The target is a profilin from an unclassified member of the Caudoviricetes; the sequence modelled may be a single domain of it: MGEDSQEVQSAVEGSKVKGLNTEVTDNLELFSKHFTMKERNGIIMITHNETGKVVKRAKSTTAIHEWVTRAIVVLKEHYV
The starting binder is a nanobody, numbered here sequentially along the chain: QVQLQESGGGLVQAGGSLRLSCAASGTISKFSEMGWYRQAPGKEREFVATISTRGTTNYADSVKGRFTISRDNAKNTVYLQMNSLKPEDTAVYYCAVLDYDPSRGNGFYEYWGQGTQVTVSS

The predicted pose of the binder on its target:
């Protein structure tokens, strides 16, 4: 999520500047409302905030990134 | 609790077509994503295509314009129509489901099929 997740805040015709990173920012906000990601002992864990339950564990950042992308699609259909 | 059954794989000549199917047994909520992933020998598994319950699709760049994903929600079945097949498409194709049902505790359930072989000869 490096450079592509940069948030831009501007009062000047904000819809144009806001749109540049808006989908990435909105996706990260939606995910973080419902999940917490932590790493412990080389294992990345994703916790569902509402229940406190761990819903994904993996050592691979690739596997975690894939899971997060899939989860965001599902979350958008449930909450948006 | 959900089991996935893939079918439709096989051997095909380059330029040919195949249609993969994956039927899910059991209950899948209306907040799910079904999709296809593939793994060639010696390579990491890669994303191919996904489709949500509402029909939102995503494709890997390498398959755009050649592959079409669809789903039948009444049958809990996802399809992958593969056209203009290339030898580089040779892989084991896996069906996957991510299902969000908050009425059942934590809500997120991830399911994978056993895979079906697709071989494209030149």
């Amino acid at each position: 999520m490096g450079e592509d997740s940069q948030e831009v805040q501007s009062a000047v015709e904000g819809s144009k500047v806001k749109g540049l990173n808006t989908e990435v920012t909105d996706n990260l906000e939606l995910f973080s409302k419902h999940f917490t990601m932590k790493e412990r002992n080389g294992i990345i864990m994703i916790t569902h905030n509402e229940t406190g339950k761990v819903v994904k564990r993996a050592k691979s950042t690739t596997a975690i990134h894939e899971w997060v992308t899939r989860a965001i699609v599902v979350l958008k259909e449930h909450y948006v | 609790q959900v089991q996935l059954q893939e079918s439709g794989g096989g051997l095909v000549q380059a330029g040919g077509s195949l249609r993969l199917s994956c039927a899910a047994s059991g209950t899948i909520s209306k907040f799910s994503e079904m999709g296809w992933y593939r793994q060639a020998p010696g390579k990491e598994r890669e994303f191919v295509a996904t489709i949500s319950t509402r029909g939102t699709t995503n494709y890997a760049d390498s398959v755009k314009g050649r592959f079409t994903i669809s789903r039948d929600n009444a049958k809990n079945t996802v399809y992958l129509q593969m056209n203009s097949l290339k030898p580089e498409d040779t892989a084991v194709y896996y069906c996957a489901v991510l299902d969000y049902d908050p009425s059942r505790g934590n809500g997120f359930y991830e399911y994978w099929g056993q895979g079906t072989q697709v071989t494209v000869s030149s």
Every structure and every binding effect described here is computed, not measured.

The first mutant carries p.Glu33Asp, in CDR1 of the binder. Glu33 lies against the target's Arg70 and forms a salt bridge with it. The mutant is a better predicted binder than the starting design, so Asp33 is carried forward. Asp33 keeps both the packing and the salt bridge, as expected of a shorter side chain with the same negative charge. Elsewhere, the binder's Tyr100 gains contact with the target's Phe35, while Arg45 loses its salt bridge with Glu66 and Phe108 its contact with Val55. These mixed changes do not clearly explain the gain.

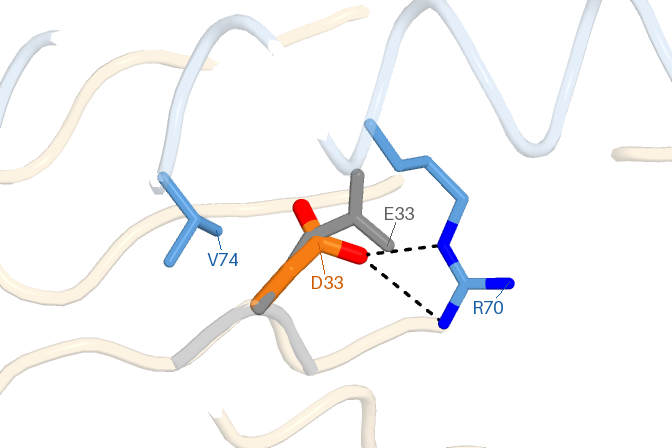
p.Glu33Asp beside the target's Arg70 and Val74, with the old side chain in gray, the new one in orange and the target's residues in blue. Here and below, any dashes link polar atoms that lie close in one sampled model; the text goes by what most predictions agree on, which may be fewer bonds.

The next mutant adds p.Ser32Asn, the CDR1 neighbor of Asp33. Ser32 sits at the rim of the interface, making only slight contact with the target's Val74. Computed binding goes up, and Asn32 joins Asp33 in the best design so far. Asn32 is larger than serine and still polar, but it touches Val74 just as lightly, so the listed contacts leave the improvement unexplained.

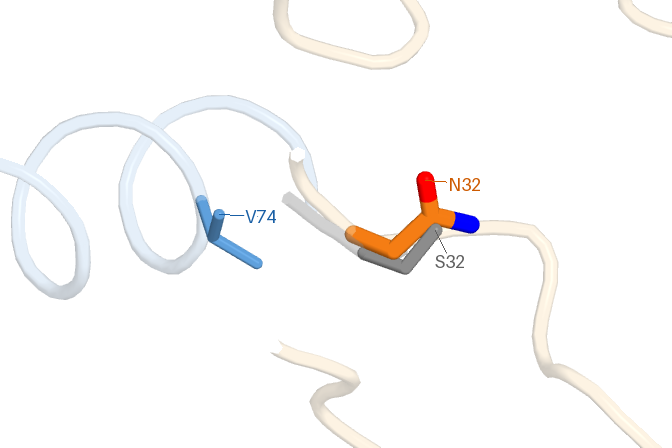
p.Ser32Asn near the target's Val74.

In CDR2, the edit is p.Arg54Gly. Arg54 lies against the target's Glu77, and its backbone hydrogen-bonds to that residue. The mutant ranks far lower in predicted binding, and Arg54 stays. The model no longer places Gly54 reliably against the target. Glycine has no side chain to pack on Glu77 and no positive charge to complement it, which may account for the loss.

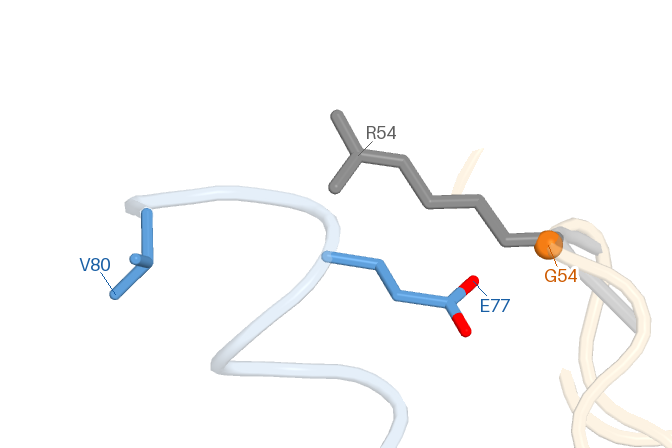
p.Arg54Gly laid onto the earlier design's pose, with the target's Glu77 and Val80.

Next comes p.Lys30Arg, in CDR1. Lys30 has no lasting contact with the target. Predicted binding is essentially unchanged, and the best design so far keeps its lysine. Arg30 makes no lasting contact either. The edit exchanges one long, positively charged side chain for another at a place the target does not reach, so a flat result is unsurprising.

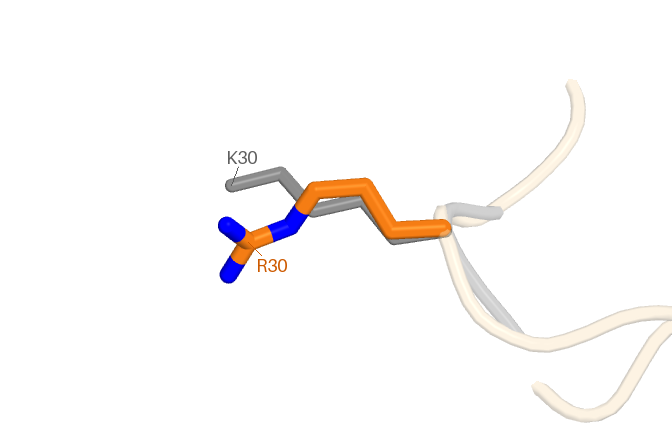
p.Lys30Arg, with no target residue close enough to be drawn.

The following mutant returns to the acid in CDR1 with p.Asp33Met. Asp33 packs against the target's Arg70 and holds a salt bridge with it. The mutant is a poorer predicted binder, and Asp33 is retained. Met33 still rests on Arg70 and reaches the target's Val73, but it has no charge to offer the arginine, which probably outweighs the added greasy contact. Around it, the binder's Tyr37 now packs against and hydrogen-bonds to the target's Glu66, and Tyr100 loses its contact with Phe35.

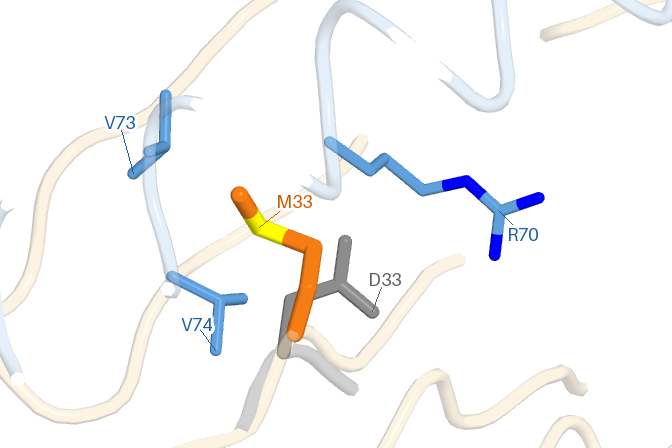
p.Asp33Met beside the target's Arg70, Val73 and Val74.

In CDR3, p.Tyr100Asn changes a residue with many partners. Tyr100 packs on the target's Phe35, Val74, Leu75, His78 and Tyr79, and hydrogen-bonds to Tyr79. This edit is expected to hurt binding severely, and the tyrosine stays. Asn100 keeps a single hydrogen bond, now to the target's His78, and the packing is gone. A small polar side chain likely cannot replace a large aromatic one on this mostly greasy surface. A new contact between the binder's Phe47 and the target's Glu66 does not make up for it.

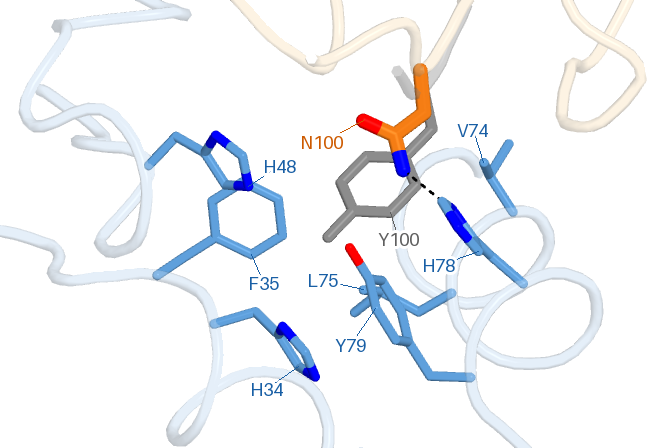
p.Tyr100Asn among the target's His34, Phe35, His48, Val74, Leu75, His78 and Tyr79.

Two edits come together in p.Arg54Trp/p.Tyr100Gln. Arg54 covers the target's Glu77 and hydrogen-bonds to it through its backbone; Tyr100 fills the patch from Phe35 to Tyr79 described above. Computed binding falls steeply, and neither edit is kept. The model gives no dependable placement for Trp54 or Gln100. Gln100, like Asn100, is polar and lacks an aromatic ring, which may be part of the trouble, but this pair cannot show how much Trp54 contributes.

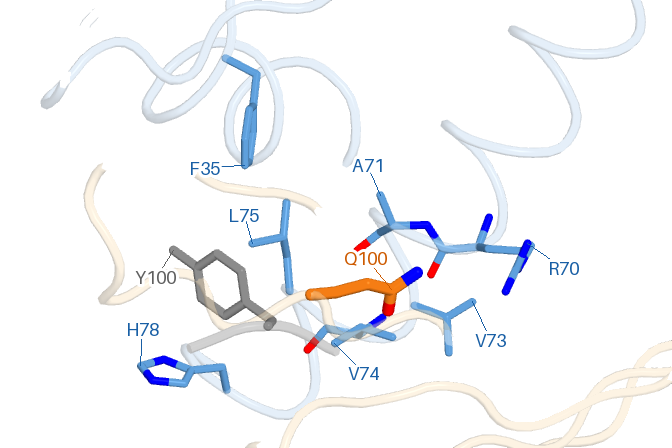
p.Tyr100Gln laid onto the earlier design's pose, with the target's Phe35, Arg70, Ala71, Val73, Val74, Leu75 and His78.

Back in CDR1, the edit is p.Asn32Ala. Asn32 makes only a glancing contact with the target's Val74. The mutant ranks far lower as a predicted binder, so Asn32 remains. The position of Ala32 on the target is too uncertain to interpret. Alanine removes the polar group that both serine and asparagine have, which may matter, yet so slight a contact does not explain so large a drop.

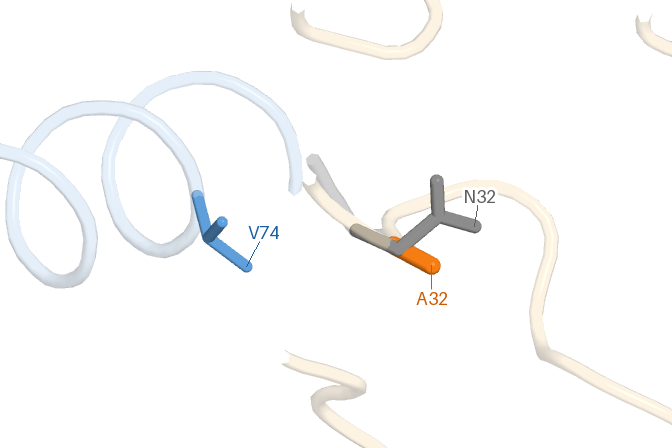
p.Asn32Ala near the target's Val74.

Another pair, p.Pro102Ser/p.Phe108Tyr, lies in CDR3. Pro102 packs on the target's His78, while Phe108 is surrounded by Phe35, Trp67, Ala71, Val74 and Leu75 of the target. The double mutant is predicted to bind far more poorly, and both original residues stay. Neither new side chain has a trustworthy position. Tyr108 keeps the aromatic ring but brings a hydroxyl into greasy surroundings, which could be costly; Ser102 gives up proline's greasy surface. The two effects cannot be separated here.

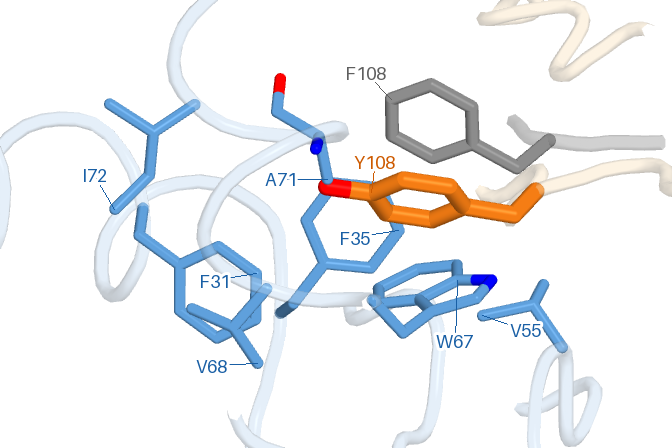
p.Phe108Tyr laid onto the earlier design's pose, with the target's Phe31, Phe35, Val55, Trp67, Val68, Ala71 and Ile72.

The next mutant has p.Phe108Thr alone. Phe108 packs on the target's Phe35, Trp67, Ala71, Val74 and Leu75. The edit is expected to impair binding badly, and Phe108 is kept. No reliable set of contacts emerges for Thr108. Threonine is much smaller, has no aromatic ring and carries a polar hydroxyl, so it probably leaves this greasy pocket poorly filled.

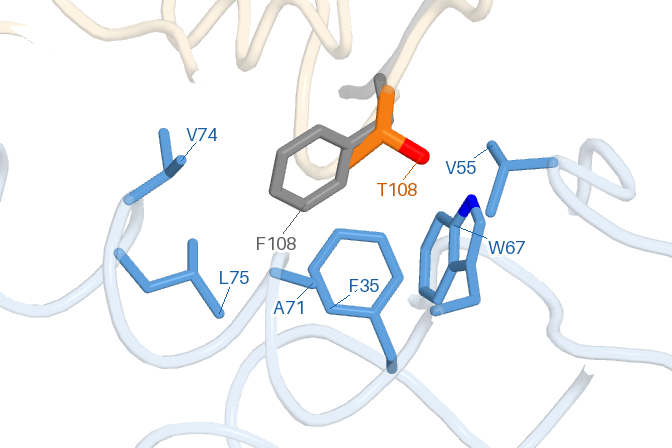
p.Phe108Thr laid onto the earlier design's pose, with the target's Phe35, Val55, Trp67, Ala71, Val74 and Leu75.

At the far end of CDR3, the edit is p.Glu110Trp. Glu110 forms salt bridges with two positively charged target residues, Lys56 and Arg70. Predicted binding drops sharply, and the glutamate stays. The computed complex does not settle on a credible place for Trp110. Tryptophan is bulky and uncharged, so it cannot form either salt bridge, a likely reason for the loss.

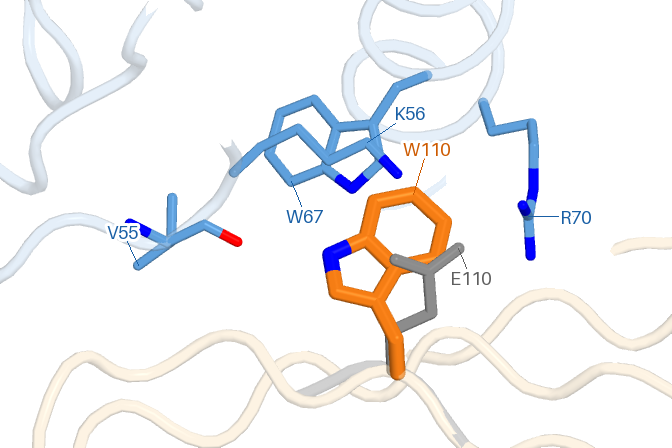
p.Glu110Trp laid onto the earlier design's pose, with the target's Val55, Lys56, Trp67 and Arg70.

A mutant with p.Asp33Asn tests the CDR1 acid again. Asp33 packs on the target's Arg70 and pairs with its charge. This is a much poorer predicted binder, and Asp33 holds its place. Asn33 still touches Arg70, but the salt bridge is gone. Since asparagine is nearly the same size as aspartate, the missing negative charge is the likeliest cause. The binder's Tyr37 and Phe47 both pick up contacts with the target's Glu66, without rescuing the prediction.

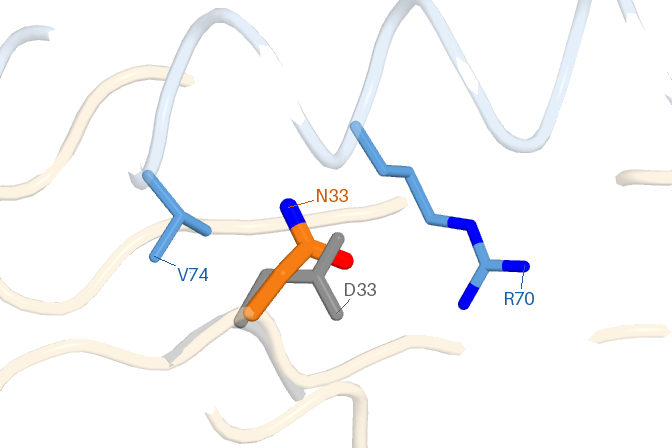
p.Asp33Asn beside the target's Arg70 and Val74.

The pair p.Arg54Gly/p.Gly105Pro spans CDR2 and CDR3. Arg54 packs on the target's Glu77 and hydrogen-bonds to it through its backbone; the backbone of Gly105 hydrogen-bonds to the target's Thr51. The mutant ranks far lower in computed binding, and neither edit is carried forward. The binder now sits differently on the target: Gly54 only grazes Glu66, and Pro105 has no stable contact. Proline lacks the backbone NH that glycine has and is more rigid, which may disturb the loop, but p.Arg54Gly alone already scored far worse in this background, so the share due to Pro105 is unknown.

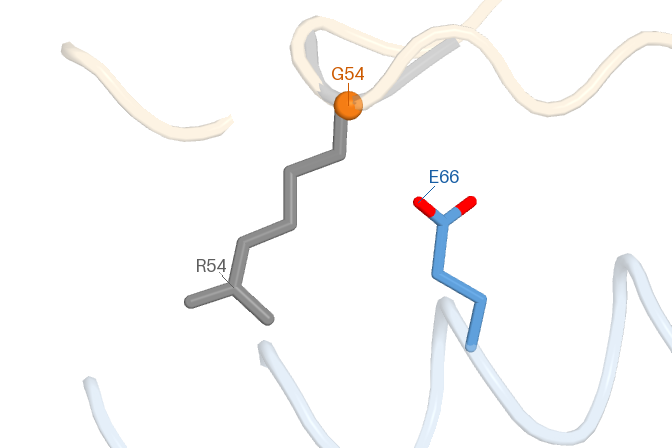
p.Arg54Gly, with the old binder laid onto the new pose, near the target's Glu66.

A closer substitute for the CDR3 acid comes with p.Glu110Gln. Glu110 bridges to the target's Lys56 and Arg70. The edit is predicted to impair binding greatly, and Glu110 remains. Gln110 has no confidently modelled contacts. It matches glutamate closely in size but is neutral, so this result, like that of Trp110, points to the negative charge as what matters.

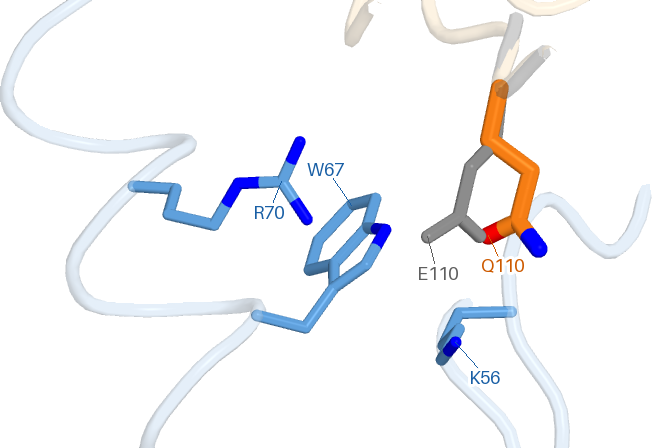
p.Glu110Gln laid onto the earlier design's pose, with the target's Lys56, Trp67 and Arg70.

The next mutant combines p.Phe31His/p.Tyr100Trp. Phe31, in CDR1, packs on the target's Glu77 and His78; Tyr100 packs along Phe35, Val74, Leu75, His78 and Tyr79 and hydrogen-bonds to Tyr79. Computed binding goes down by a wide margin, and both aromatic residues are restored. Neither His31 nor Trp100 is placed with confidence. Histidine is more polar than phenylalanine, and tryptophan is bulkier than tyrosine, so either could fit badly; the pair does not say which does the damage.

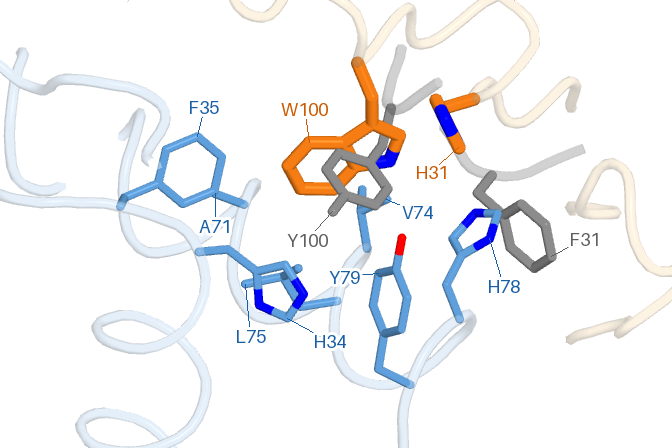
p.Phe31His and p.Tyr100Trp among the target's His34, Phe35, Ala71, Val74, Leu75, His78 and Tyr79.

In p.Tyr100Phe/p.Phe108Thr, both edits fall in CDR3. Tyr100 has its broad packing and its hydrogen bond to the target's Tyr79; Phe108 fills the pocket around Trp67. The mutant is a far poorer predicted binder, and the best design so far is unchanged. Again, the model offers no firm contacts for the new residues. Thr108 is enough to expect this, having failed alone for its probable lack of greasy bulk. Whether Phe100, which lacks tyrosine's hydroxyl, is harmful stays open.

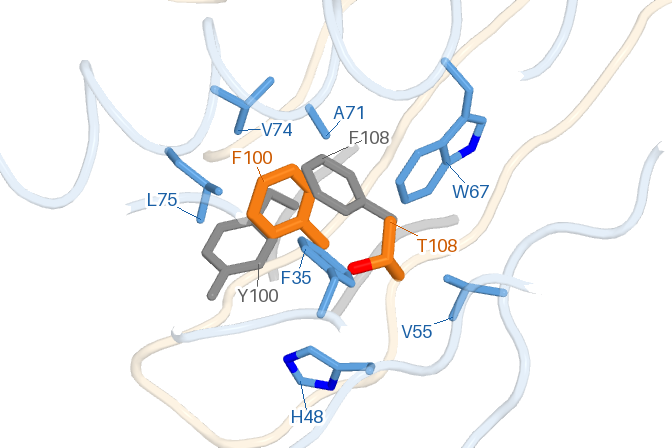
p.Tyr100Phe and p.Phe108Thr among the target's Phe35, His48, Val55, Trp67, Ala71, Val74 and Leu75.

Next, p.Thr53His/p.Phe108Ser joins a CDR2 edit to a CDR3 edit. Thr53 only brushes the target's Glu77, whereas Phe108 packs on five target residues, Phe35, Trp67, Ala71, Val74 and Leu75. Binding is expected to suffer heavily, and neither edit is kept. His53 still only brushes Glu77, while Ser108 retains Phe35 alone. The binder's Thr56 also loses Val73, and Tyr100 loses His78 and its hydrogen bond to Tyr79. Serine's small, polar side chain is the more likely culprit, though His53 is not cleared.

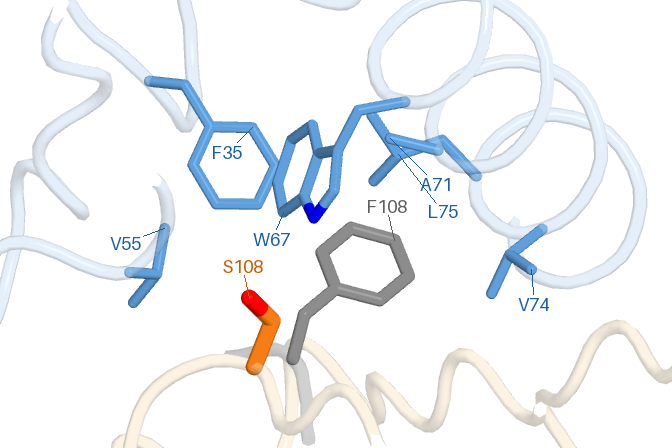
p.Phe108Ser among the target's Phe35, Val55, Trp67, Ala71, Val74 and Leu75.

The mutant p.Arg54Gly/p.Tyr109Leu pairs CDR2 with CDR3. Arg54 packs on the target's Glu77 and hydrogen-bonds to it through its backbone; Tyr109 has no lasting target contact. This mutant ranks higher in predicted binding, and both Gly54 and Leu109 are carried forward. Gly54 keeps the backbone hydrogen bond but not the packing, and Leu109 also stays clear of the target. Since Gly54 alone fared far worse, Leu109 seems to change what position 54 tolerates, but the contacts do not show how.

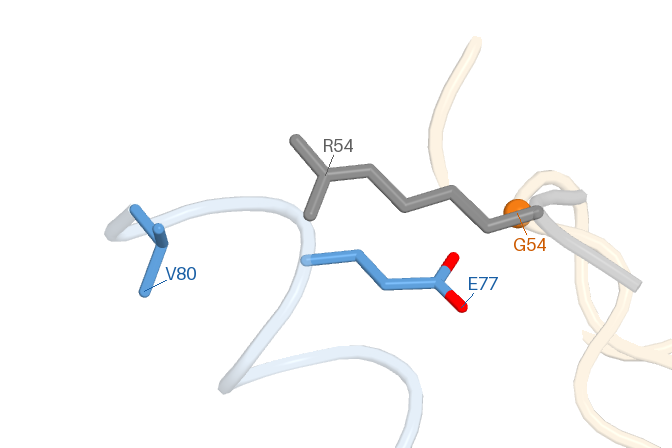
p.Arg54Gly near the target's Glu77 and Val80.

With Leu109 in place, p.Gly54Arg brings arginine back to CDR2. Gly54 touches the target only through its backbone hydrogen bond to Glu77. Predicted binding barely moves, and Gly54 stays. Arg54 keeps that bond, packs on Glu77 and adds a side-chain hydrogen bond to Glu77's backbone. The extra contacts bring no predicted benefit, perhaps because they lie at the edge of the interface. The result also suggests that the preceding gain owes more to Leu109 than to Gly54.

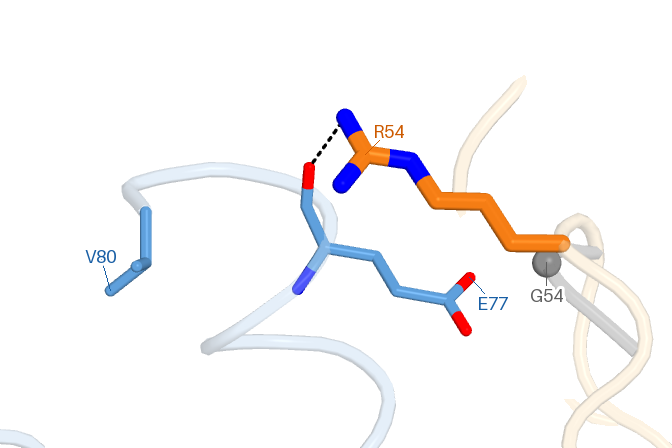
p.Gly54Arg near the target's Glu77 and Val80.

The overall best design therefore carries p.Ser32Asn/p.Glu33Asp/p.Arg54Gly/p.Tyr109Leu, and is predicted to bind far better than the starting nanobody: QVQLQESGGGLVQAGGSLRLSCAASGTISKFNDMGWYRQAPGKEREFVATISTGGTTNYADSVKGRFTISRDNAKNTVYLQMNSLKPEDTAVYYCAVLDYDPSRGNGFLEYWGQGTQVTVSS

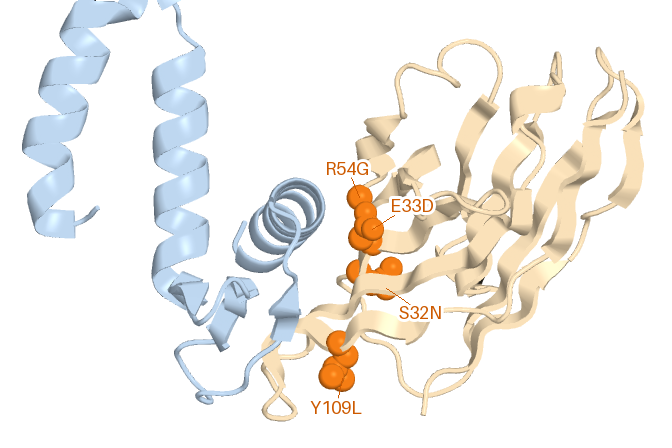
The whole final complex, with the target in pale blue, the binder in pale orange and the side chains that differ from the start as orange spheres.

For this target, the predictions favor a binder with a greasy, aromatic center and negative charges beside it. Position 108 wants phenylalanine against the target's Phe35, Trp67, Ala71, Val74 and Leu75: threonine fails alone, and serine and tyrosine fail in pairs. Position 100 favors tyrosine, which packs on Phe35, Leu75, His78 and Tyr79 and hydrogen-bonds to Tyr79. Asparagine is clearly poor there, while glutamine, tryptophan and phenylalanine were seen only alongside other edits.

The target's Arg70 calls for acids at positions 33 and 110, the latter also serving Lys56. At 33, aspartate is preferred to glutamate, and neutral replacements are best avoided at both positions. Position 32 does best with asparagine; serine is acceptable and alanine poor, for reasons the contacts leave unclear. Phe31, on Glu77 and His78, is worth keeping, though histidine there was tried only together with Trp100.

Position 54 depends on its surroundings: glycine is harmful with Tyr109 but equal to arginine with Leu109. Leucine at 109 looks favorable despite touching nothing on the target, and position 30 accepts either lysine or arginine. The advice the predictions support most firmly is to protect the aromatic residues at 100 and 108 and the acids at 33 and 110, and to look for gains around them.